# A nanobody against the S1 domain of Rrp4

A tyrosine on a β-strand, met by a phenylalanine and a pair of aspartates from the starting nanobody, distinguished this site. The target was the S1 motif domain of exosome complex component Rrp4 from Thermoplasma volcanium. All structures and binding effects here were computed, and none is an experimental finding.

Target sequence: GDKVIGKIIEVGPSTWTVDINSPYFAMLHMNDTPWRISSGDLKRYLNSGDYVYAKIMSVNEIKESWLTLK

Starting nanobody: QVQLVESGGGLVQAGGSLRLSCAASGFTFSTRIMAWYRQAPGKQRELVAAIFPDGDLYYADFVKGRFTISRGNAKNTVYLQMNSLSVEDTAVYYCATSPTGVLSFSSMYWGQGTQVTVSS

The predicted pose of the binder on its target:
């Protein structure tokens, strides 16, 4: 789907937590980026305070949005 | 090779307006994310506004409809029209672009900055 702009608020081992100005946070998985990233290296590519322009790939039963940069 | 040169800053009374310009060279302007950031003394640099290649715009919440980002592709220039300025808008304003599809502090190219000072 639709593209959203989001702010990186947390960097995990394989996912970033992203604020998309909604009541629920979104998630971006390292495999849904155009980069080859090893687990634990996410901070080298996107850190807290960075912004992404991403598509919403899916929304699960607990209303978490999953994003993609592809 | 990438160059970004800001202009248009200055001293302005509260409630006034300024228009910032950023002349860009050394890259394909029309396909890049262009952004304005600002940094007040003792604070971290923060995103103010961005314009994406497909024409979508982003504004930080503190802008509250007072600023407008635009681009002139024929002149390789990005603009920030700032209206209804308050003393809290006092900062160095930076033009920035990303060689990637994200606004990442570590990978962005930055201009030298232009000072905006708002007096009460």
């Amino acid at each position: 789907g639709d593209k959203v702009i989001g702010k990186i608020i947390e960097v995990g081992p394989s996912t970033w937590t992203v604020d998309i100005n909604s009541p629920y946070f979104a998630m971006l998985h390292m495999n849904d980026t155009p980069w080859r990233i090893s687990s634990g290296d996410l901070k080298r590519y996107l850190n807290s305070g960075d912004y992404v322009y991403a598509k919403i790939m899916s929304v699960n039963e607990i209303k978490e949005s999953w994003l993609t940069l592809k | 090779q990438v160059q970004l040169v800001e202009s248009g800053g200055g001293l302005v009374q509260a409630g006034g307006s300024l228009r910032l310009s950023c002349a860009a060279s050394g890259f394909t302007f029309s396909t890049r994310i262009m952004a304005w950031y600002r940094q007040a003394p003792g604070k971290q640099r923060e995103l103010v506004a961005a314009i994406f290649p497909d024409g979508d715009l982003y504004y930080a919440d503190f802008v509250k409809g007072r600023f407008t980002i635009s681009r002139g592709n024929a002149k390789n220039t990005v603009y920030l029209q700032m209206n209804s300025l308050s003393v809290e808008d006092t900062a160095v304003y930076y033009c920035a672009t990303s060689p990637t599809g994200v606004l990442s502090f570590s990978s962005m190219y930055w201009g030298q900055g232009t000072q905006v000072t708002v007096s009460s």

That tyrosine, target Y53, faced the binder's CDR2 loop, while CDR3 lay along target D50 and Y51. All mutations were in the binder, and each variant was compared with the baseline, the best design so far.

## F29V + F52I + V102T + S104P

Binder F52 rested on target I5 and Y53, V102 nestled among target W35, L46, V52 and L69, and S104 hydrogen-bonded to target D50. F29 had no lasting contact. Taken as a whole, the variant was predicted to bind far less tightly. No reliable pose emerged, perhaps because threonine brought polarity to a hydrophobic patch or proline constrained CDR3.

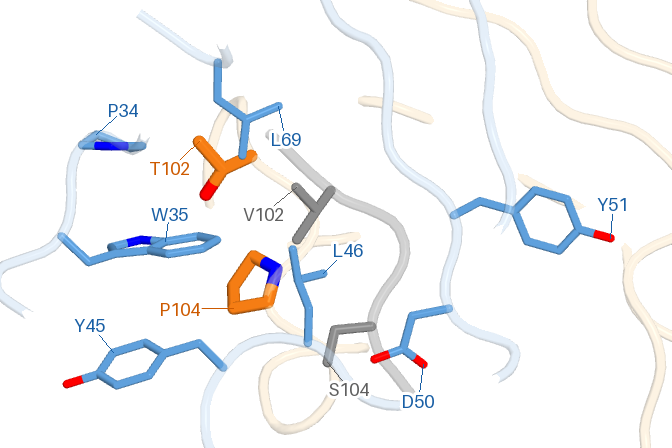
V102T and S104P overlaid on the earlier pose near target W35, L46 and D50, with old side chains gray, new ones orange and target residues blue. Throughout, dashed lines are the polar contacts of just the one model drawn; only those that persist from model to model count as bonds in the text.

## V102Y + L103V + S104Y

Between V102 on the hydrophobic patch and S104 at target D50, binder L103 paired backbones with target Y51. Once these mutations were in, computed affinity was much lower. The variant could not be placed confidently; the tyrosines may have been too bulky.

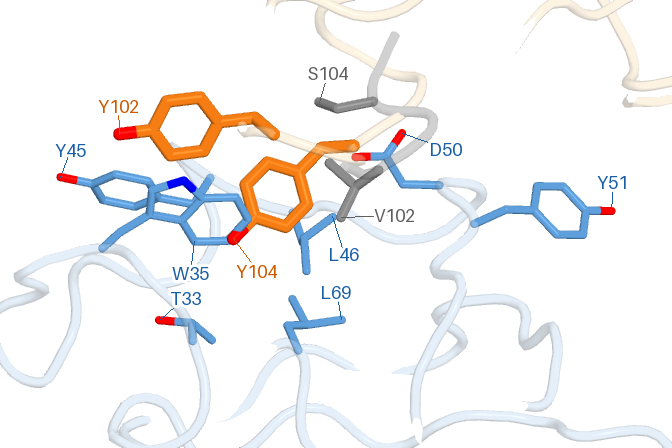
V102Y and S104Y overlaid on the earlier pose near target W35, L46 and D50.

## D54L + D56I + F105Y + S106D

Both binder aspartates hydrogen-bonded to target Y53, the F105 backbone bonded to target D50, and S106 grazed target R44. Applied to the baseline, the set disfavored modelled binding. Y105 kept the backbone bond and I56 touched target Y53, but L54 and D106 found no steady partner. Losing the aspartates' hydrogen bonds probably contributed.

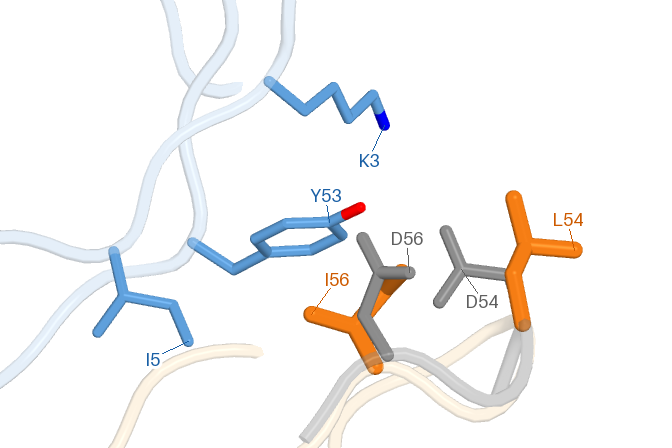
D56I and D54L with target K3, I5 and Y53.

## F52G + L103I + S104N

Binder F52 covered target I5 and Y53, while L103 and S104 bonded to target Y51 and D50, respectively. When the binder took on these mutations, predicted binding improved, and this became the baseline.

I103 kept the backbone pairing, and N104 both bonded to and packed against target D50. G52 hardly reached the target, but binder I33 now met target I5 and Y53, and binder P53 met that tyrosine too. Binder D54 lost its hold on target Y53, and V102 on target V52. Removing the phenyl ring may have let its neighbors approach, though no mutation was isolated here.

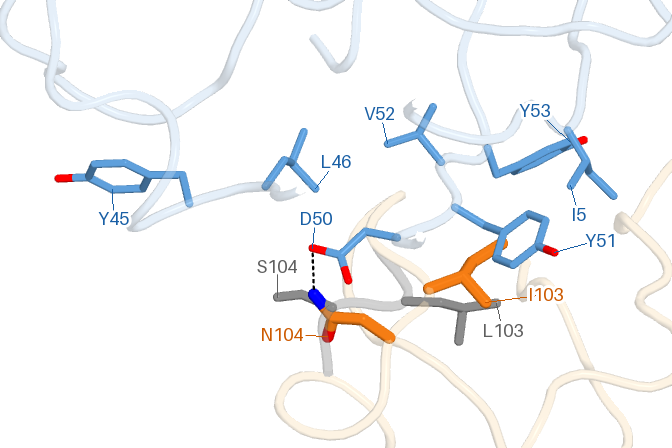
L103I and S104N with target D50, Y51 and V52.

## P53I + D54M + I103E

Binder P53 leaned on target Y53, D54 only brushed it, and I103 lay against target Y51. Taken together, the mutations were expected to weaken binding greatly. No dependable pose remained, possibly because glutamate put a charge in hydrophobic surroundings.

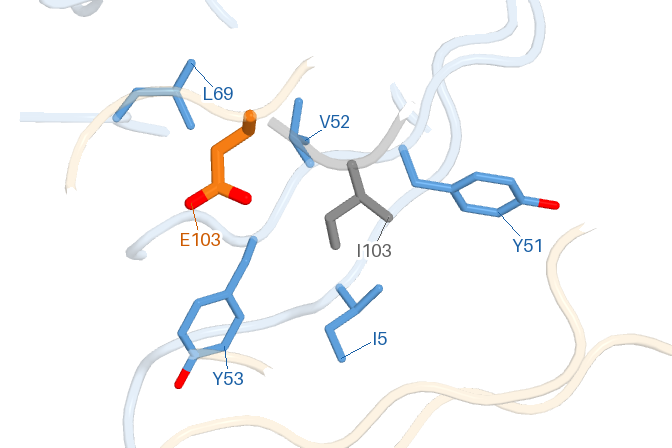
I103E overlaid on the earlier pose near target I5, Y51 and V52.

## G101A

Binder G101 shared a backbone hydrogen bond with target Y53. With alanine in place, predicted affinity was about unchanged, and the baseline kept glycine. The bond persisted, and the methyl group apparently added little.

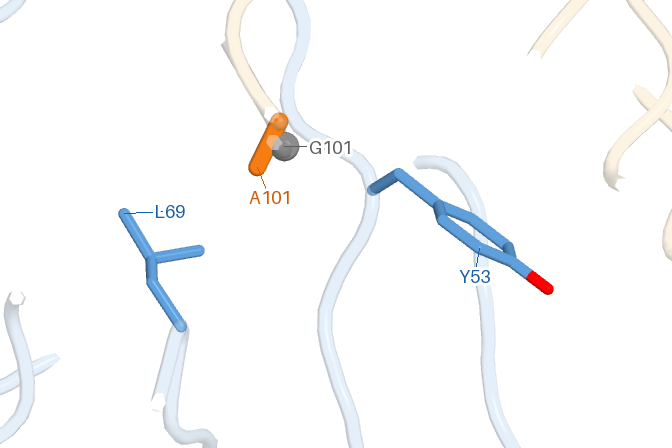
G101A with target Y53 and L69.

## P53S

Binder P53 packed against target Y53. Applied to the baseline, P53S favored computed binding and was carried forward. Serine bonded to that tyrosine through both backbone and side chain, and the binder D54 backbone joined in. Binder D56 also reached target I5, and I103 reached target V52. Replacing proline plausibly freed the loop while supplying hydrogen-bond donors.

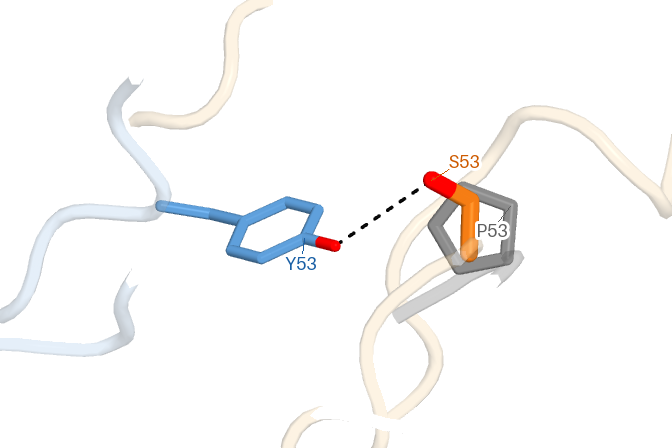
P53S with target Y53.

## G101L

Binder G101 held target Y53 through its backbone alone. When leucine took its place, the result was a large predicted loss of binding. L101 kept the bond and touched target Y53 and L69, while binder D54 and D56 engaged target K3. However, binder S53 lost its side-chain bond, D56 left target I5, and I103 left target V52. In this background, the rearrangement seemingly cost more than it returned.

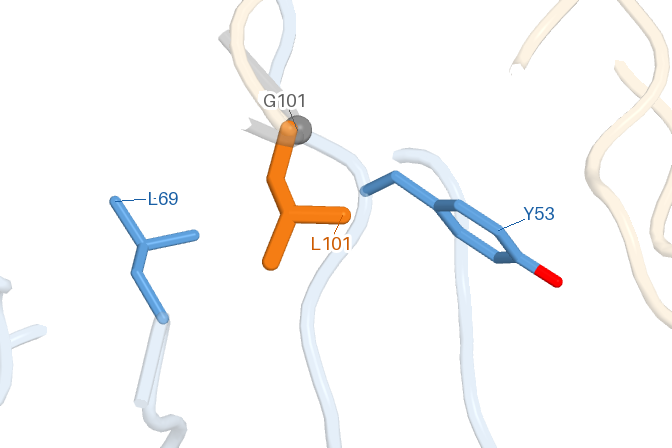
G101L with target Y53 and L69.

## I51L + S53R + L57P + T100I

Binder S53 bonded to target Y53, I51 and L57 skimmed target I5, and T100 skimmed target L69. As a whole, this variant was modelled as binding far less tightly. I100 reached target W35, but R53 kept only the backbone bond, and binder D54 and D56 lost their bonds to target Y53. Disruption of this CDR2 network was a likely cause.

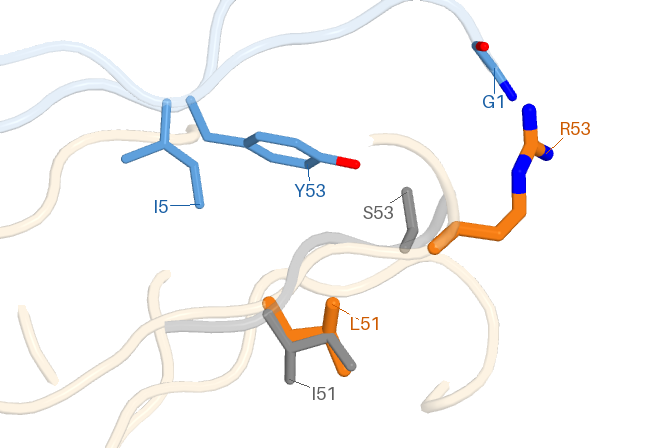
S53R and I51L with target I5 and Y53.

## G52L + I103L + N104S + S106R

Binder G52 grazed target I5 and Y53, I103 and N104 held target D50 through V52, and S106 had no steady partner. Once the mutations were in, expected affinity fell sharply. L52 pressed on target I5 and Y53, and R106 bonded to the backbone of target K43 and R44. Yet binder S53 and S104 made no hydrogen bonds to the target, and L103 missed target V52, losses that may have outweighed the gains.

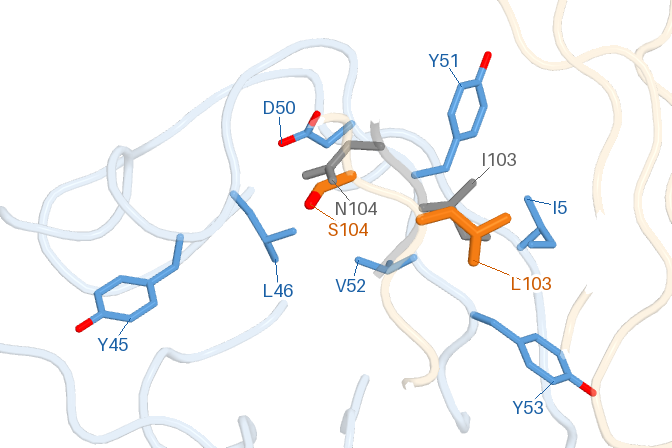
I103L and N104S with target D50, Y51 and V52.

## G52M + S53W + I103F

Binder G52 and S53 sat by target Y53, and I103 touched target Y51 and V52. Applied to the baseline, these larger residues strongly disfavored predicted binding. Each found packing, and binder D54 formed a salt bridge with target K3. But the serine's hydrogen bonds vanished and binder I33 left target I5, suggesting crowding.

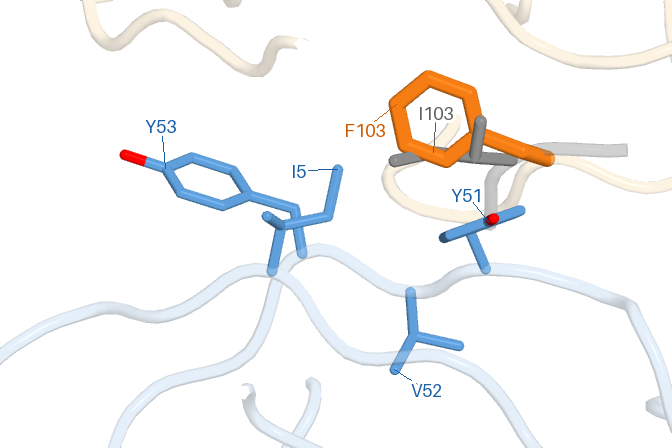
I103F with target I5, Y51 and V52.

## I33Y + G52D + S53F + Y58V

Binder I33, G52 and S53 clustered around target Y53, while binder Y58 touched target I5 and hydrogen-bonded to target Y51. Taking on these mutations brought a large computed loss of binding. Without a trustworthy pose, contacts could not explain it.

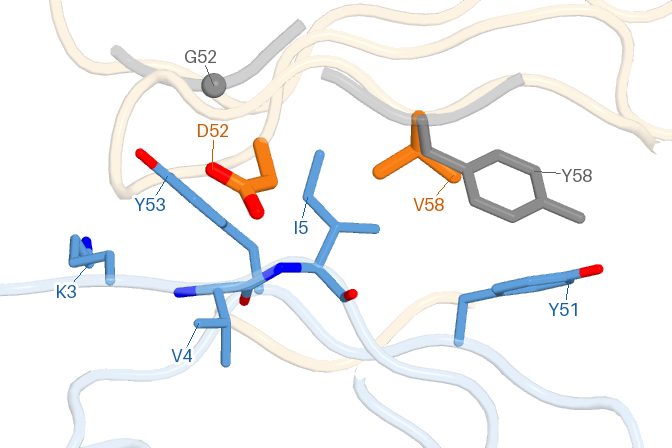
Y58V and G52D overlaid on the earlier pose near target I5, Y51 and Y53.

## N104S

Binder N104 packed against and hydrogen-bonded to target D50. Taken alone, N104S was predicted to weaken binding greatly. Serine kept the packing but lost the bond, and binder D56 left target I5. Serine had made that bond in the starting design, so asparagine's longer reach probably mattered in the remodelled interface.

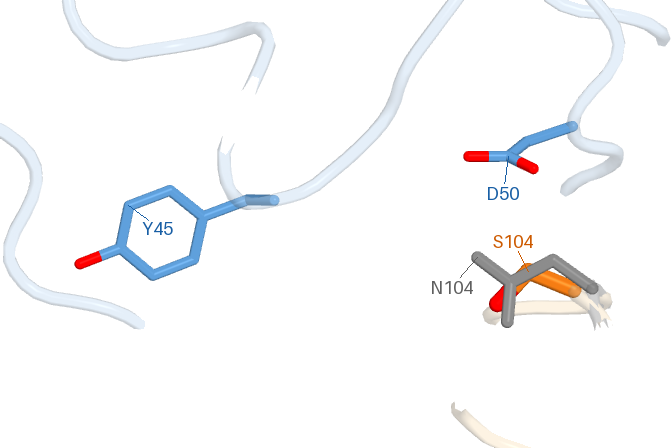
N104S with target Y45 and D50.

## S53L + I103L + F105R

Binder S53 bonded to target Y53, I103 lay on target Y51 and V52, and F105 no longer had a steady contact. With the mutations in, modelled affinity was about the same, and the baseline stood. L103 preserved isoleucine's contacts, and R105 stayed unengaged. L53 kept a backbone bond and packed against target Y53, perhaps offsetting the hydrogen bonds lost nearby.

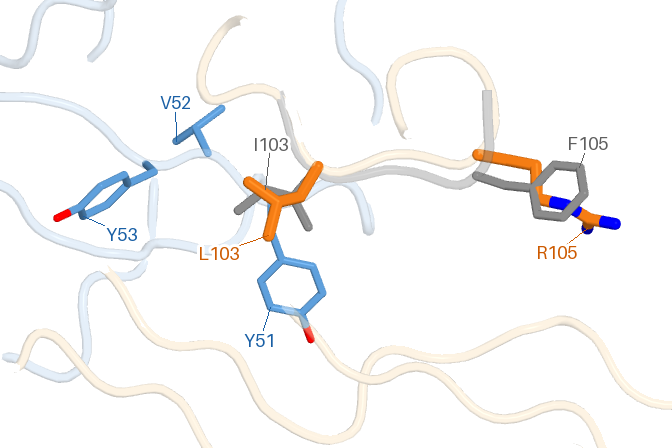
I103L and F105R with target Y51, V52 and Y53.

## F29V + S98T + G101L + S106R

Of these binder residues, only G101 had a stable contact, its backbone bond to target Y53. Applied together, the mutations favored predicted binding and gave a new baseline.

L101 packed against target Y53 and L69, and salt bridges joined binder R106 to target D50 and binder D54 to target K3. Binder S53 lost its hydrogen bonds, while V29 and T98 stayed off the target. Because G101L alone had fared badly, its companions evidently changed the balance. The R106 bridge was a plausible reason, but was never isolated.

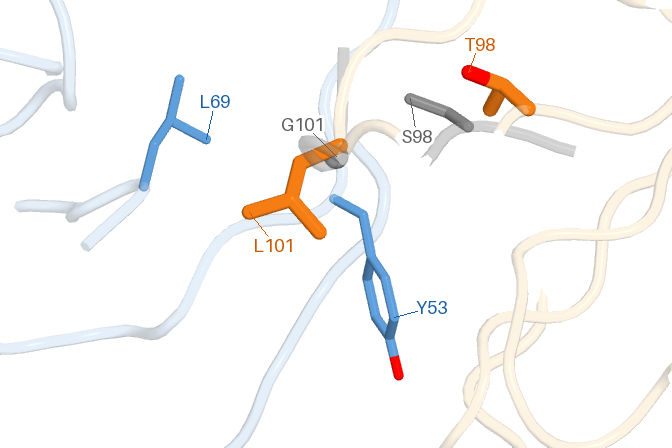
G101L and S98T with target Y53 and L69.

## D54W + L101Y + N104M

Binder D54 paired with target K3, L101 touched target Y53 and L69, and N104 bonded to target D50. When the binder took on these mutations, computed binding dropped steeply. No convincing pose was found, possibly because bulky residues had replaced polar anchors.

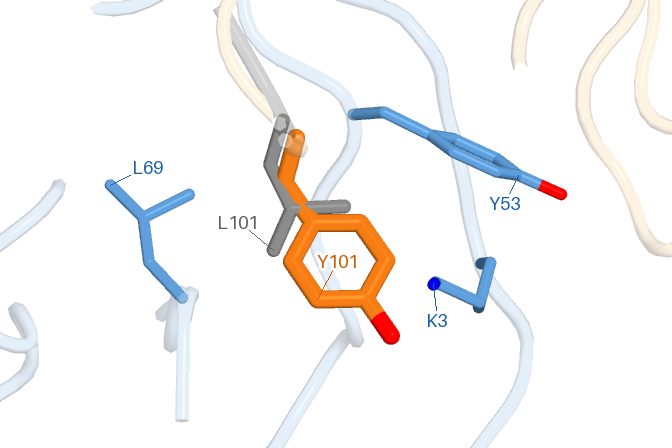
L101Y overlaid on the earlier pose near target K3, Y53 and L69.

## What the target wanted

The best design carried F29V + F52G + P53S + S98T + G101L + L103I + S104N + S106R. Its interface was modelled with confidence, and it was predicted to bind far better than the start.

Final nanobody: QVQLVESGGGLVQAGGSLRLSCAASGFTVSTRIMAWYRQAPGKQRELVAAIGSDGDLYYADFVKGRFTISRGNAKNTVYLQMNSLSVEDTAVYYCATTPTLVINFRSMYWGQGTQVTVSS

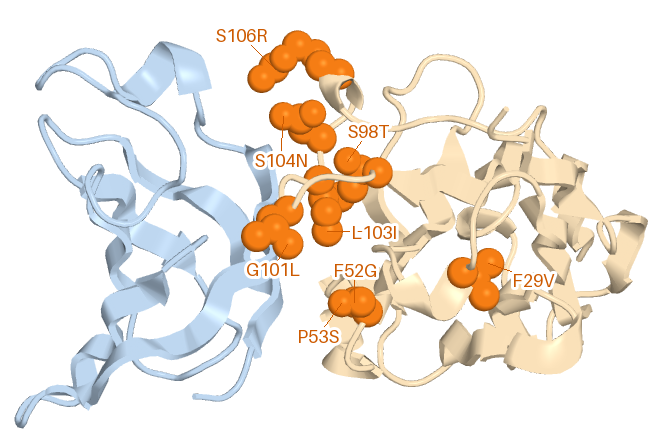
The final complex, with the target pale blue, the binder pale orange and side chains that differ from the start as orange spheres.

The predictions favored a CDR3 whose backbone paired with target Y53 and Y51 at binder positions 101 and 103. Isoleucine or leucine suited 103, whereas leucine at 101 succeeded only alongside other mutations. Binder V102 covered target W35 and L46. At target D50, asparagine at binder 104 was the clearest preference, with R106 adding an opposite charge.

In CDR2, the predictions favored glycine at 52, serine over proline at 53, and aspartates at 54 and 56 facing target K3 and Y53. Binder I33, L47 and Y58 supplied packing around the target's tyrosines.

The predictions argued against shortening binder N104 to serine. Less certainly, since these mutations came in groups, they disfavored refilling binder position 52, aromatics at 53, threonine or tyrosine at 102, and a negative charge at 103.